# Designing a Minibinder against a DUF5753 Domain-Containing Protein

Target, DUF5753 domain-containing protein: MYAYECRAVPGLLQPEGYARAVFERNLPPLAQEQIERQVCARLERQDLLASQPNTAFSFVIEQGVLERRVGGTTVAGEVIDHLLRVGQRHNIEIQLMPLQQEDHCGIEGHMYLAETPTHQWIGYTEGQRSSNLITAPNDLSVLLQRYGKLRSQALDCRATVSLLEQMRGAL

Starting binder: SAKIRVIKLSDDTVIIEYEIDGKTYEVTLDAKVTKDGDNYNLEYLGDYDRDKLIDFLPAIISQ

In silico complex, binder last:
């Protein structure tokens, strides 16, 4: 699975404090019982990540997503610590896109790309009130090209860990 | 193996059923579904079930 995020930490990589901070800031406001249900449901669905040790995961996250410190400095620290821990798994690659990328090819927004067991690709993109489930071969080819470029433009995994550690120390 | 089935119950509600390794999962979306060629547009009508589909994409991928 490939995921490029420029707005928020990917849902599969969100620690509880971050997931809660996102739902608490939702507009229209959610009831407290809805917030608790949505946080629990998101964390429960992350167990699916742990159940697929043979599936390759690649995440490209904009550095700016982390710099916003959604939820405050304590939550920002939880996010960084979680990314460092999850990124130690050999099937999970986490890369940061640096703040300064002059040739950035991802200005159209986030994307998710997944390969099915039958080796067919599906894409997923999301706007504010709508989303697209993408199965058209020509559209998938474009998104795969864009993801390949984003992965190449992002910091490599080692440089990403160094930057995450620097950001953690500055909190 | 994973299978995805989209079931439209009404103009305002969509059920997405999927199966992973013989286990069935279901997500209910308050969304209007429009097909555009081989693509599907989901126009959300209610609260926040959209994130549920993203969270299940890894579960659709086997091995």
């Amino acid at each position: 699975m490939y995921a490029y995020e420029c707005r928020a930490v990917p849902g599969l990589l969100q620690p509880e404090g971050y997931a809660r901070a996102v739902f608490e800031r939702n507009l229209p406001p959610l009831a407290q019982e809805q917030i608790e249900r949505q946080v629990c449901a998101r964390l429960e669905r992350q167990d699916l990540l742990a159940s697929q040790p043979n599936t390759a995961f690649s995440f490209v996250i904009e550095q700016g997503v982390l710099e916003r410190r959604v939820g405050g400095t304590t939550v920002a620290g939880e996010v960084i610590d979680h990314l460092l821990r999850v990124g130690q798994r050999h099937n999970i690659e986490i890369q940061l896109m640096p703040l300064q990328q002059e040739d950035h090819c991802g200005i159209e927004g986030h994307m998710y790309l997944a390969e099915t067991p039958t080796h067919q690709w599906i894409g997923y993109t999301e706007g504010q009130r709508s989303s697209n489930l993408i199965t058209a071969p020509n559209d998938l080819s474009v998104l795969l090209q864009r993801y390949g470029k984003l992965r190449s433009q992002a910091l490599d995994c080692r440089a990403t860990v160094s930057l995450l550690e620097q950001m953690r120390g500055a909190l | 193996s994973a299978k995805i089935r989209v079931i439209k119950l009404s103009d305002d509600t969509v059920i997405i059923e999927y199966e992973i390794d013989g286990k069935t999962y279901e997500v209910t979306l308050d969304a209007k579904v429009t097909k555009d060629g081989d693509n599907y547009n989901l126009e959300y009508l209610g609260d926040y079930d959209r994130d549920k589909l993203i969270d299940f994409l890894p579960a659709i991928i086997s091995q």

No laboratory measurement stands behind what follows: the structures were computed, and each effect was called from how a structure prediction model rated the interface.

1. The first variant was p.Asp38Glu/p.Ala59Asp, one mutation in a loop and one in helix 1 of the binder. Under it, interaction with the target was predicted to be essentially unaffected, so the incumbent stayed. Asp38 had made a backbone hydrogen bond to the target's Thr135 and rested against its Ala136, and Glu38 did both as well. At position 59, alanine's contact with the target's Leu48 gave way to a salt bridge between Asp59 and the target's Arg45. The new charge pairing may simply have offset the lost nonpolar contact.

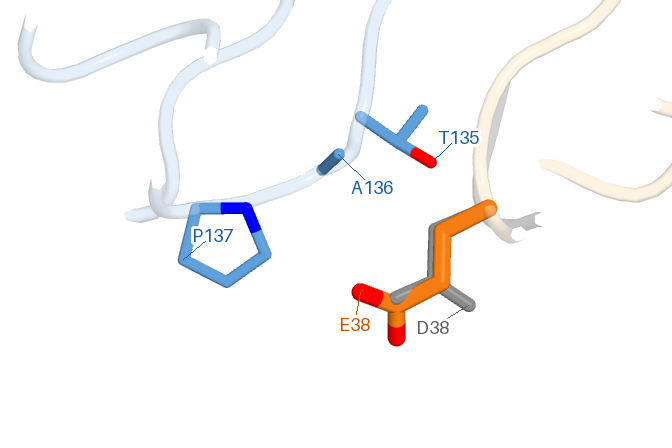
Close-up of p.Asp38Glu, with the old side chain gray, the new one orange and the target's Thr135, Ala136 and Pro137 blue. Only one of the repeated predictions is pictured each time, with dashes for its possible hydrogen bonds; some don't hold up in repeat predictions, and the text doesn't count them.

2. Next came p.Tyr44Asn, in the loop between strand 5 and helix 1. With this mutation made in the binder, binding to the target was predicted to go up, and the variant became the incumbent. Tyr44 had been busy: it hydrogen-bonded to the target's Tyr124, Ser131 and Arg129 and lay against Arg129, Ser130 and Ser131. Asn44 only grazed Arg129. The binder shifted, however, bringing Ala2 against the target's Thr118, Ile4 against Ile122 and Ile16 against Leu133, while Phe56 lost Arg45 and Leu57 lost Tyr124. Possibly the smaller side chain let the binder settle differently; the local contacts alone would not have suggested a gain.

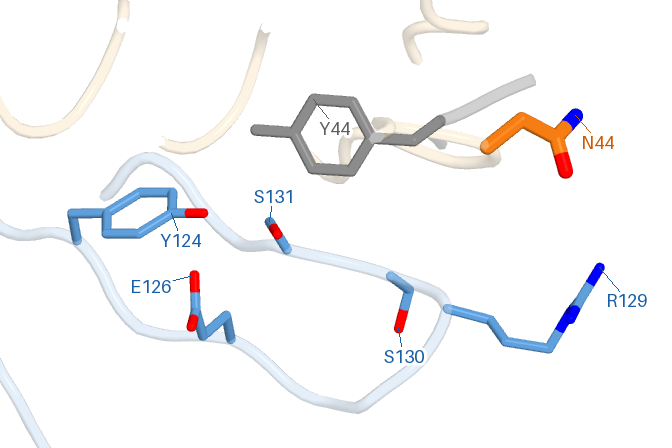
Close-up of p.Tyr44Asn near the target's Tyr124, Glu126, Arg129, Ser130 and Ser131.

3. The third variant, p.Ile61Met, changed a residue near the end of helix 1. Annotated briefly, it was probably a better binder, by prediction, and it replaced the incumbent. Isoleucine and methionine both lay against the target's Met1 and Ala114, so the direct contacts hardly changed. Elsewhere, the binder's Tyr18 gained contact with the target's Pro117, and Asp55 with Leu48. Methionine's longer nonpolar side chain may have filled this greasy site more favourably.

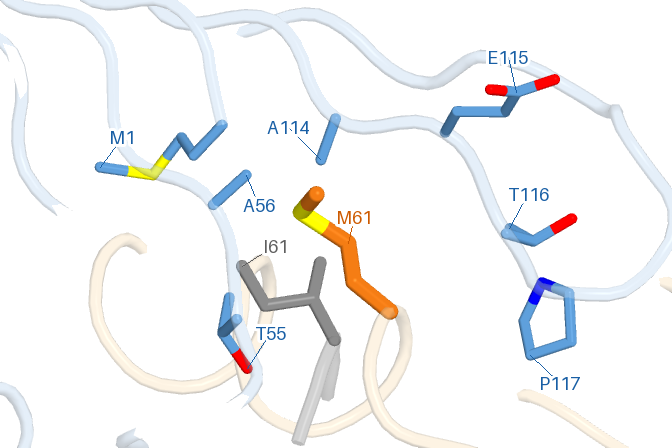
Close-up of p.Ile61Met, with the target's Met1, Thr55, Ala114, Glu115 and Pro117 among the residues drawn.

4. Position 44 was then revisited with p.Asn44Glu. What this mutation produced, where the target was concerned, was weaker predicted binding, and the incumbent was retained. Asn44 had only skimmed the target's Arg129, and so did Glu44; despite the opposite charges, no salt bridge appeared. Ile60 gained contact with the target's Thr116 and Met61 with Glu115, whereas Tyr18 lost Pro117. That loss may have contributed, but the contacts do not settle the matter.

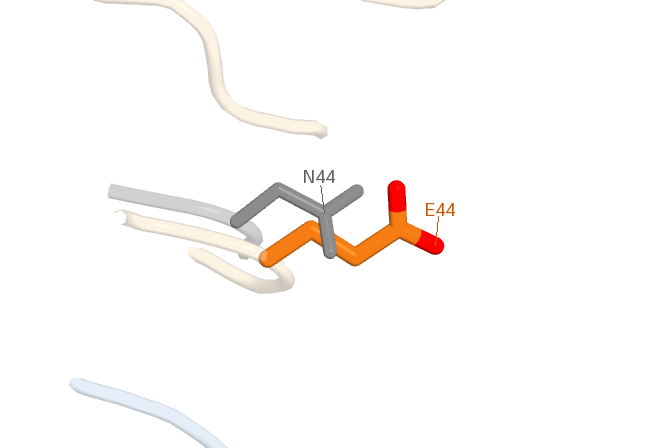
Close-up of p.Asn44Glu, with no target residue near enough to be drawn.

5. Three strand residues changed together in p.Tyr18Phe/p.Ile20Met/p.Tyr40Leu. Affinity was predicted to stand far below that of the incumbent, which was kept. In strand 2, Tyr18 had touched the target's Thr116 and Pro117, and Ile20 had touched Pro117; Phe18 moved to Ile122, and Met20 to Thr116 and Ile122. In strand 5, Leu40 preserved both the backbone pairing and the side-chain contact that Tyr40 had made with the target's Leu133. Ala2 moved from Thr118 to Ile122, Ile4 moved from Ile122 to Thr135, and Leu42 gained Leu133. Losing the nonpolar contacts at Pro117 may have hurt, though the three mutations cannot be separated.

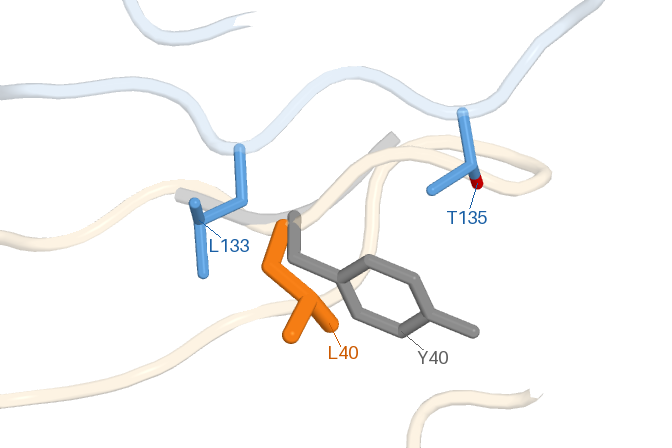
Close-up of p.Tyr40Leu beside the target's Leu133 and Thr135.

6. The next variant, p.Asp38Leu/p.Met61Glu, paired the loop position with the end of helix 1. Under it, interaction with the target was predicted to be strongly disfavoured, and the incumbent held its place. Asp38 had offered its backbone hydrogen bond to the target's Thr135 and contact with Ala136, while Met61 had covered Met1 and Ala114. The variant's placement on the target was too uncertain for new contacts to be read. A charged glutamate was probably a poor match for the nonpolar surroundings of Met61, but the share of each mutation is unknown.

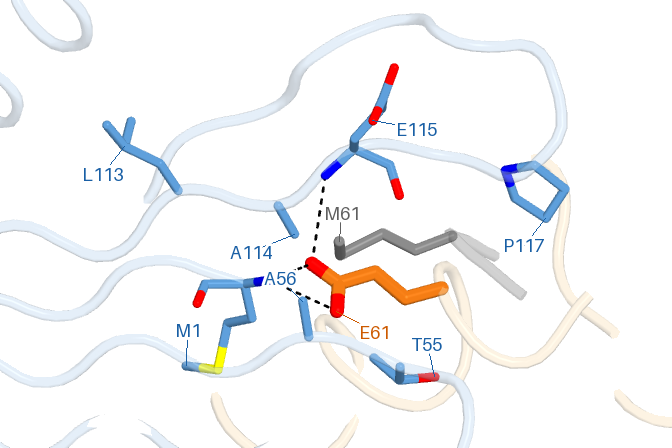
Close-up of p.Met61Glu, with the target's Met1, Thr55, Leu113, Ala114 and Pro117 among the residues drawn.

7. In p.Ala2Leu/p.Ile16Val/p.Tyr48Phe, the mutations fell in strand 1, strand 2 and helix 1. With these made in the binder, binding to the target was predicted to go down, and the incumbent stayed. Ala2 had met the target's Thr118; Leu2 instead reached Thr116 and Ile122 and made a backbone hydrogen bond to Gln120. Val16 kept only a faint touch on Leu133, which Ile16 had covered, and residue 48 moved from Ala41 to Gln38. Asn44 gained a backbone pairing with Arg129, but Tyr18 lost Thr116 and Pro117, and Asp55 lost Leu48. The bulkier Leu2 may have displaced Tyr18, although the combination prevents a firm assignment.

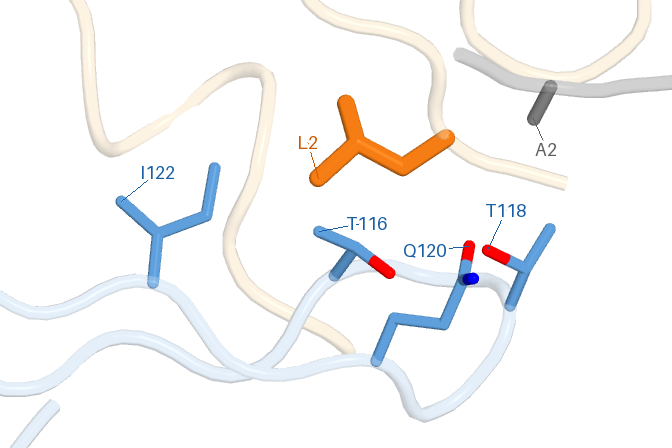
Close-up of p.Ala2Leu, the old binder laid onto the new pose, near the target's Thr116, Thr118, Gln120 and Ile122.

8. Two helix 1 residues changed in p.Arg50Ala/p.Leu53Met. Annotated briefly, this was probably a better binder, by prediction, and it became the incumbent. Arg50 had formed salt bridges with the target's Glu5 and Glu126 and lain against Tyr124 and Glu126, but it also sat near the like charge of the target's Arg42. Ala50 scarcely met Tyr124 and Glu126. Leu53 had contacted Tyr124; Met53 did so too and added Leu133. The longer methionine's extra nonpolar contact may have helped outweigh the lost salt bridges, but neither mutation was tested alone.

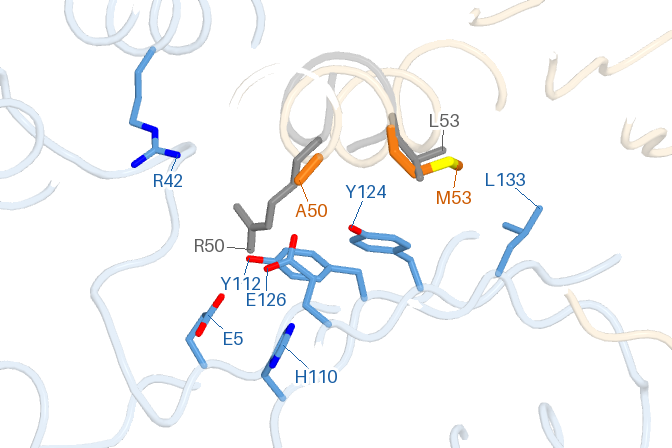
Close-up of p.Arg50Ala/p.Leu53Met, with the target's Glu5, Arg42, Tyr124, Glu126 and Leu133 among the residues drawn.

9. The ninth variant was p.Tyr18Trp/p.Met53Ser/p.Ala59Val. What it produced, where the target was concerned, was much weaker predicted binding, so the incumbent remained. Tyr18 had met the target's Thr116 and Pro117, but Trp18 found no lasting partner. Met53 had covered Tyr124 and Leu133; Ser53 made a backbone hydrogen bond to Tyr124 and another hydrogen bond to Glu126. Residue 59 exchanged a faint touch on Gln52 for one on Leu48. The binder shifted, and Leu45 lost Tyr124, Asp47 lost Phe23 and Tyr48 lost Ala41. Small, polar serine probably could not replace methionine's nonpolar contacts, though it was only one change of three.

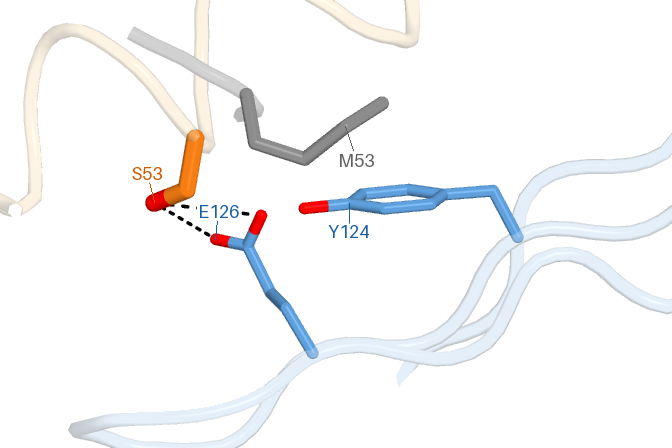
Close-up of p.Met53Ser, the old binder laid onto the new pose, near the target's Tyr124 and Glu126.

10. A single helix 1 mutation, p.Pro58Glu, followed. Affinity was predicted to stand below that of the incumbent, which was retained. Pro58 had rested on the target's Met1 and Phe57; Glu58 kept Phe57 but exchanged Met1 for Leu48. Ile54 gained Leu12 and Ile60 gained Thr116, while Tyr18 lost Pro117. A charged side chain probably suited this nonpolar patch less well than proline.

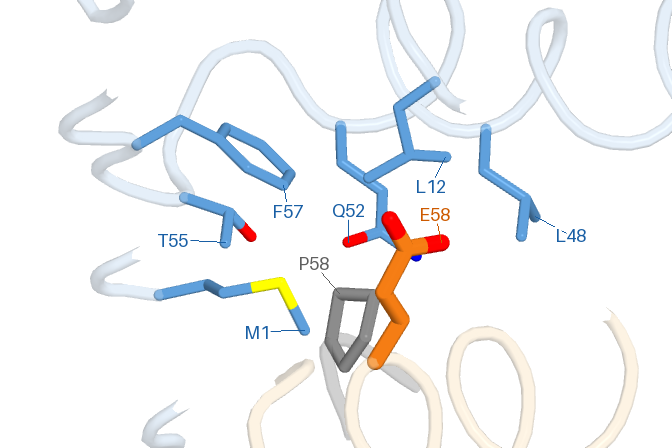
Close-up of p.Pro58Glu, with the target's Met1, Leu12, Leu48 and Phe57 among the residues drawn.

11. The variant p.Ala2Thr/p.Tyr18Arg/p.Glu43Val altered strands 1, 2 and 5. Under it, interaction with the target was predicted to be strongly disfavoured, and the incumbent was unchanged. Ala2 had touched the target's Thr118, Tyr18 had lain against Thr116 and Pro117, and Glu43 had lightly brushed Arg129 and Ser130. None of the replacements could be placed reliably against the target, so no new contacts can be compared. Exchanging aromatic Tyr18 for charged arginine may have been costly, but the mutations were not isolated.

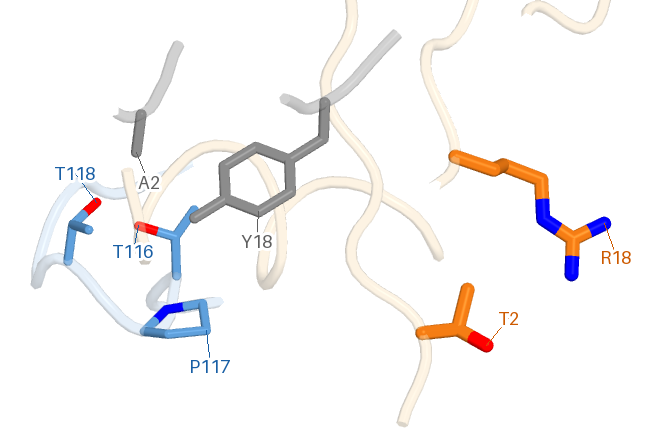
Close-up of p.Ala2Thr and p.Tyr18Arg, the variant laid onto the earlier design's pose, near the target's Thr116, Pro117 and Thr118.

12. Strand 5 and helix 1 were changed in p.Leu42Phe/p.Ala59Asp. With both made in the binder, binding to the target was predicted to go down sharply, and the incumbent stayed. Phe42 kept the backbone pairing with the target's Ser131 but lost the side-chain contact that Leu42 had made there. Asp59 had no stable partner, where Ala59 had only brushed Gln52. The binder shifted: Asn44 and Gly46 gained backbone hydrogen bonds to Arg129, which Asn44 also lay against, but Ile4 lost Ile122, Ile16 lost Leu133 and Tyr18 lost Thr116. The larger phenylalanine may have fitted poorly, although Asp59 cannot be excluded as a cause.

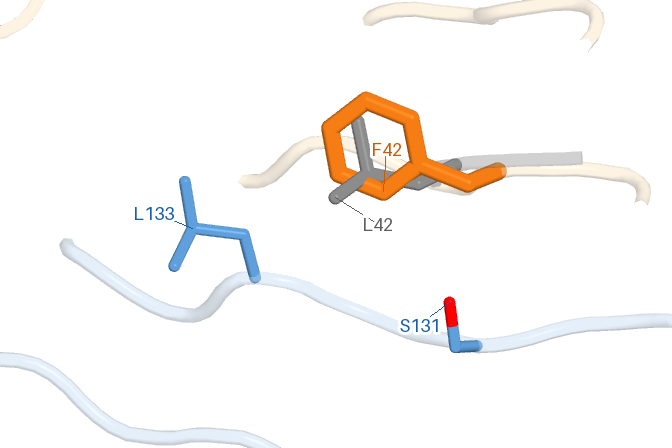
Close-up of p.Leu42Phe near the target's Ser131 and Leu133.

13. Position 61 was then changed alone, in p.Met61Leu. Annotated briefly, this was probably a far worse binder, by prediction, and the incumbent was kept. Leu61 retained methionine's contacts with the target's Met1, Thr55 and Ala114 and even added Glu115. Elsewhere, however, Tyr18 lost Pro117, Asp47 lost Phe23 and Leu57 lost Ala114. Leucine's shorter reach may have suited the site less, but its own contacts do not explain so large a drop.

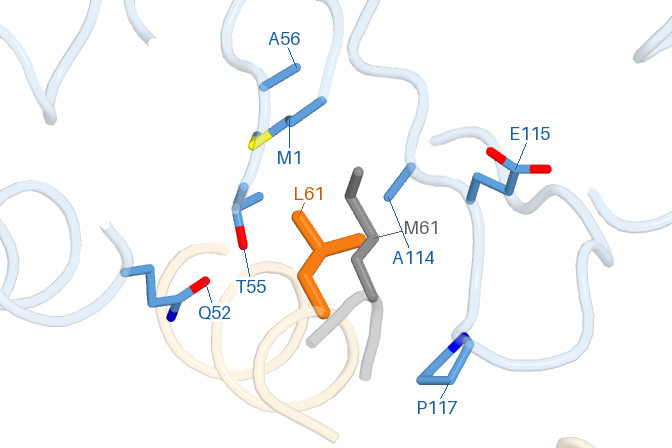
Close-up of p.Met61Leu, with the target's Met1, Thr55, Ala114, Glu115 and Pro117 among the residues drawn.

14. The next variant was p.Asp38Glu/p.Asn41Ile/p.Asp47Ser. What it produced, where the target was concerned, was tighter predicted binding, and it became the incumbent. Glu38 again preserved the backbone hydrogen bond to the target's Thr135 and the contact with Ala136. In strand 5, Asn41 had hydrogen-bonded to Asn132, whereas Ile41 only skimmed Ser130, Ser131 and Asn132. In helix 1, Asp47's contact with Phe23 was replaced by a hydrogen bond from Ser47 to Gln38. That polar match may have helped, but the gain belongs to the combination.

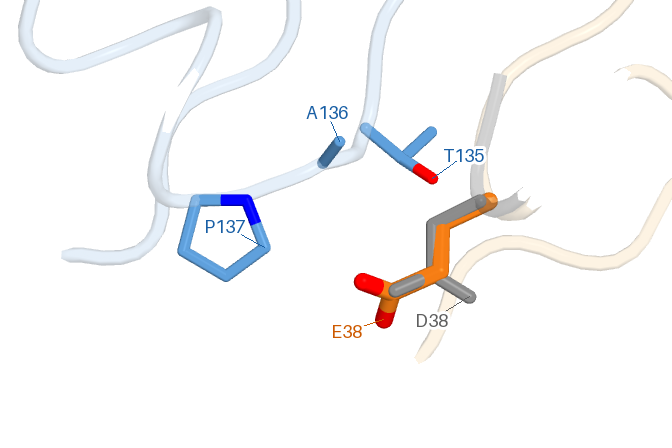
Close-up of p.Asp38Glu beside the target's Thr135, Ala136 and Pro137.

15. Leucine returned at position 61 in p.Met61Leu/p.Gln63Arg, now with a change in the C-terminal loop. Affinity was predicted to stand far below that of the incumbent, which was retained. Leu61 again touched the target's Met1, Thr55, Ala114 and Glu115, and residue 63 merely brushed Pro117 before and after. The contacts offer no clear explanation; leucine's shorter side chain remains a plausible one, given the earlier result.

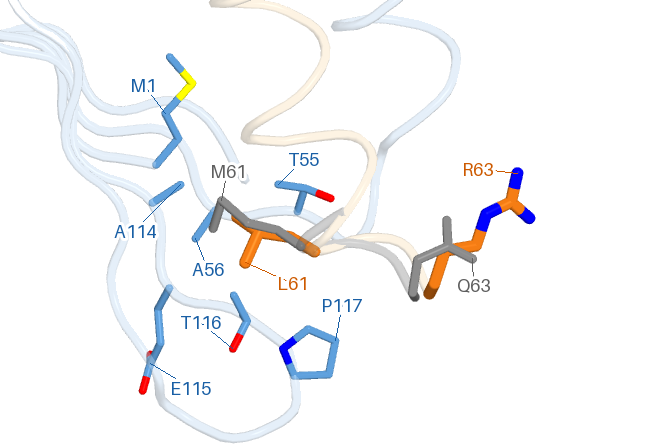
Close-up of p.Met61Leu/p.Gln63Arg, with the target's Met1, Thr55, Ala114, Glu115 and Pro117 among the residues drawn.

16. The variant p.Ala2Pro/p.Tyr48Glu altered strand 1 and helix 1. Under it, interaction with the target was predicted to be practically unaffected, so the incumbent was not replaced. Pro2 gave up Ala2's contact with the target's Thr118 for a slight touch on Gln120. Tyr48 had lain against Ala41; Glu48 instead formed a salt bridge with Arg37. That pairing of opposite charges may have balanced the lost contacts.

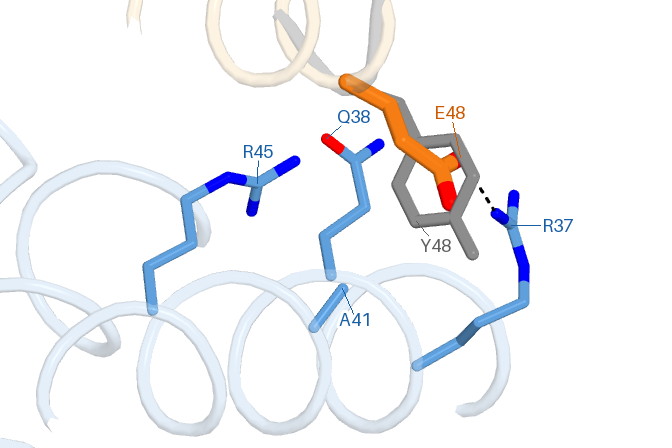
Close-up of p.Tyr48Glu near the target's Arg37, Gln38, Ala41 and Arg45.

The overall best was therefore the variant from the fourteenth trial, which carried p.Asp38Glu, p.Asn41Ile, p.Tyr44Asn, p.Asp47Ser, p.Arg50Ala, p.Leu53Met and p.Ile61Met. It was predicted to bind far better than the starting design.

Final binder: SAKIRVIKLSDDTVIIEYEIDGKTYEVTLDAKVTKDGENYILENLGSYDADKMIDFLPAIMSQ

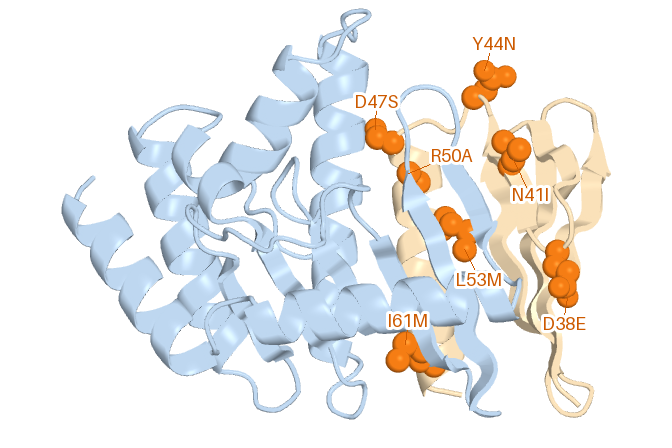
The whole final complex, with the target pale blue, the binder pale orange and the side chains that differ from the start shown as orange spheres.

What this target wanted from a binder, as far as the predictions showed, began with an edge strand. Binder residues 38, 40 and 42 made backbone hydrogen bonds to the target's Thr135, Leu133 and Ser131. Asn39 added side-chain hydrogen bonds to the backbone of Thr135 and Ala136 and to Asp139; it was never varied. Position 38 accepted either acid, while leucine there appeared only in a failed pair.

On helix 1, the predictions favored nonpolar side chains facing the target's Met1, Leu48, Phe57, Ala114 and Tyr124. Methionine was the best choice tried at 61, ahead of isoleucine and leucine, and proline outdid glutamate at 58. Methionine at 53 was supported only within combinations. Asp51 and Asp55 paired with the target's Arg42 and Arg45, a sensible match of charges that was never tested by mutation.

At position 44, asparagine was favored over both bulky tyrosine and acidic glutamate. On strand 2, Tyr18 was best left against Thr116 and Pro117: every variant that replaced it fared worse, though always alongside other changes. The predictions advised against charge in the nonpolar helix patch, most clearly at 58, and against leucine at 61, even where its contacts looked sound.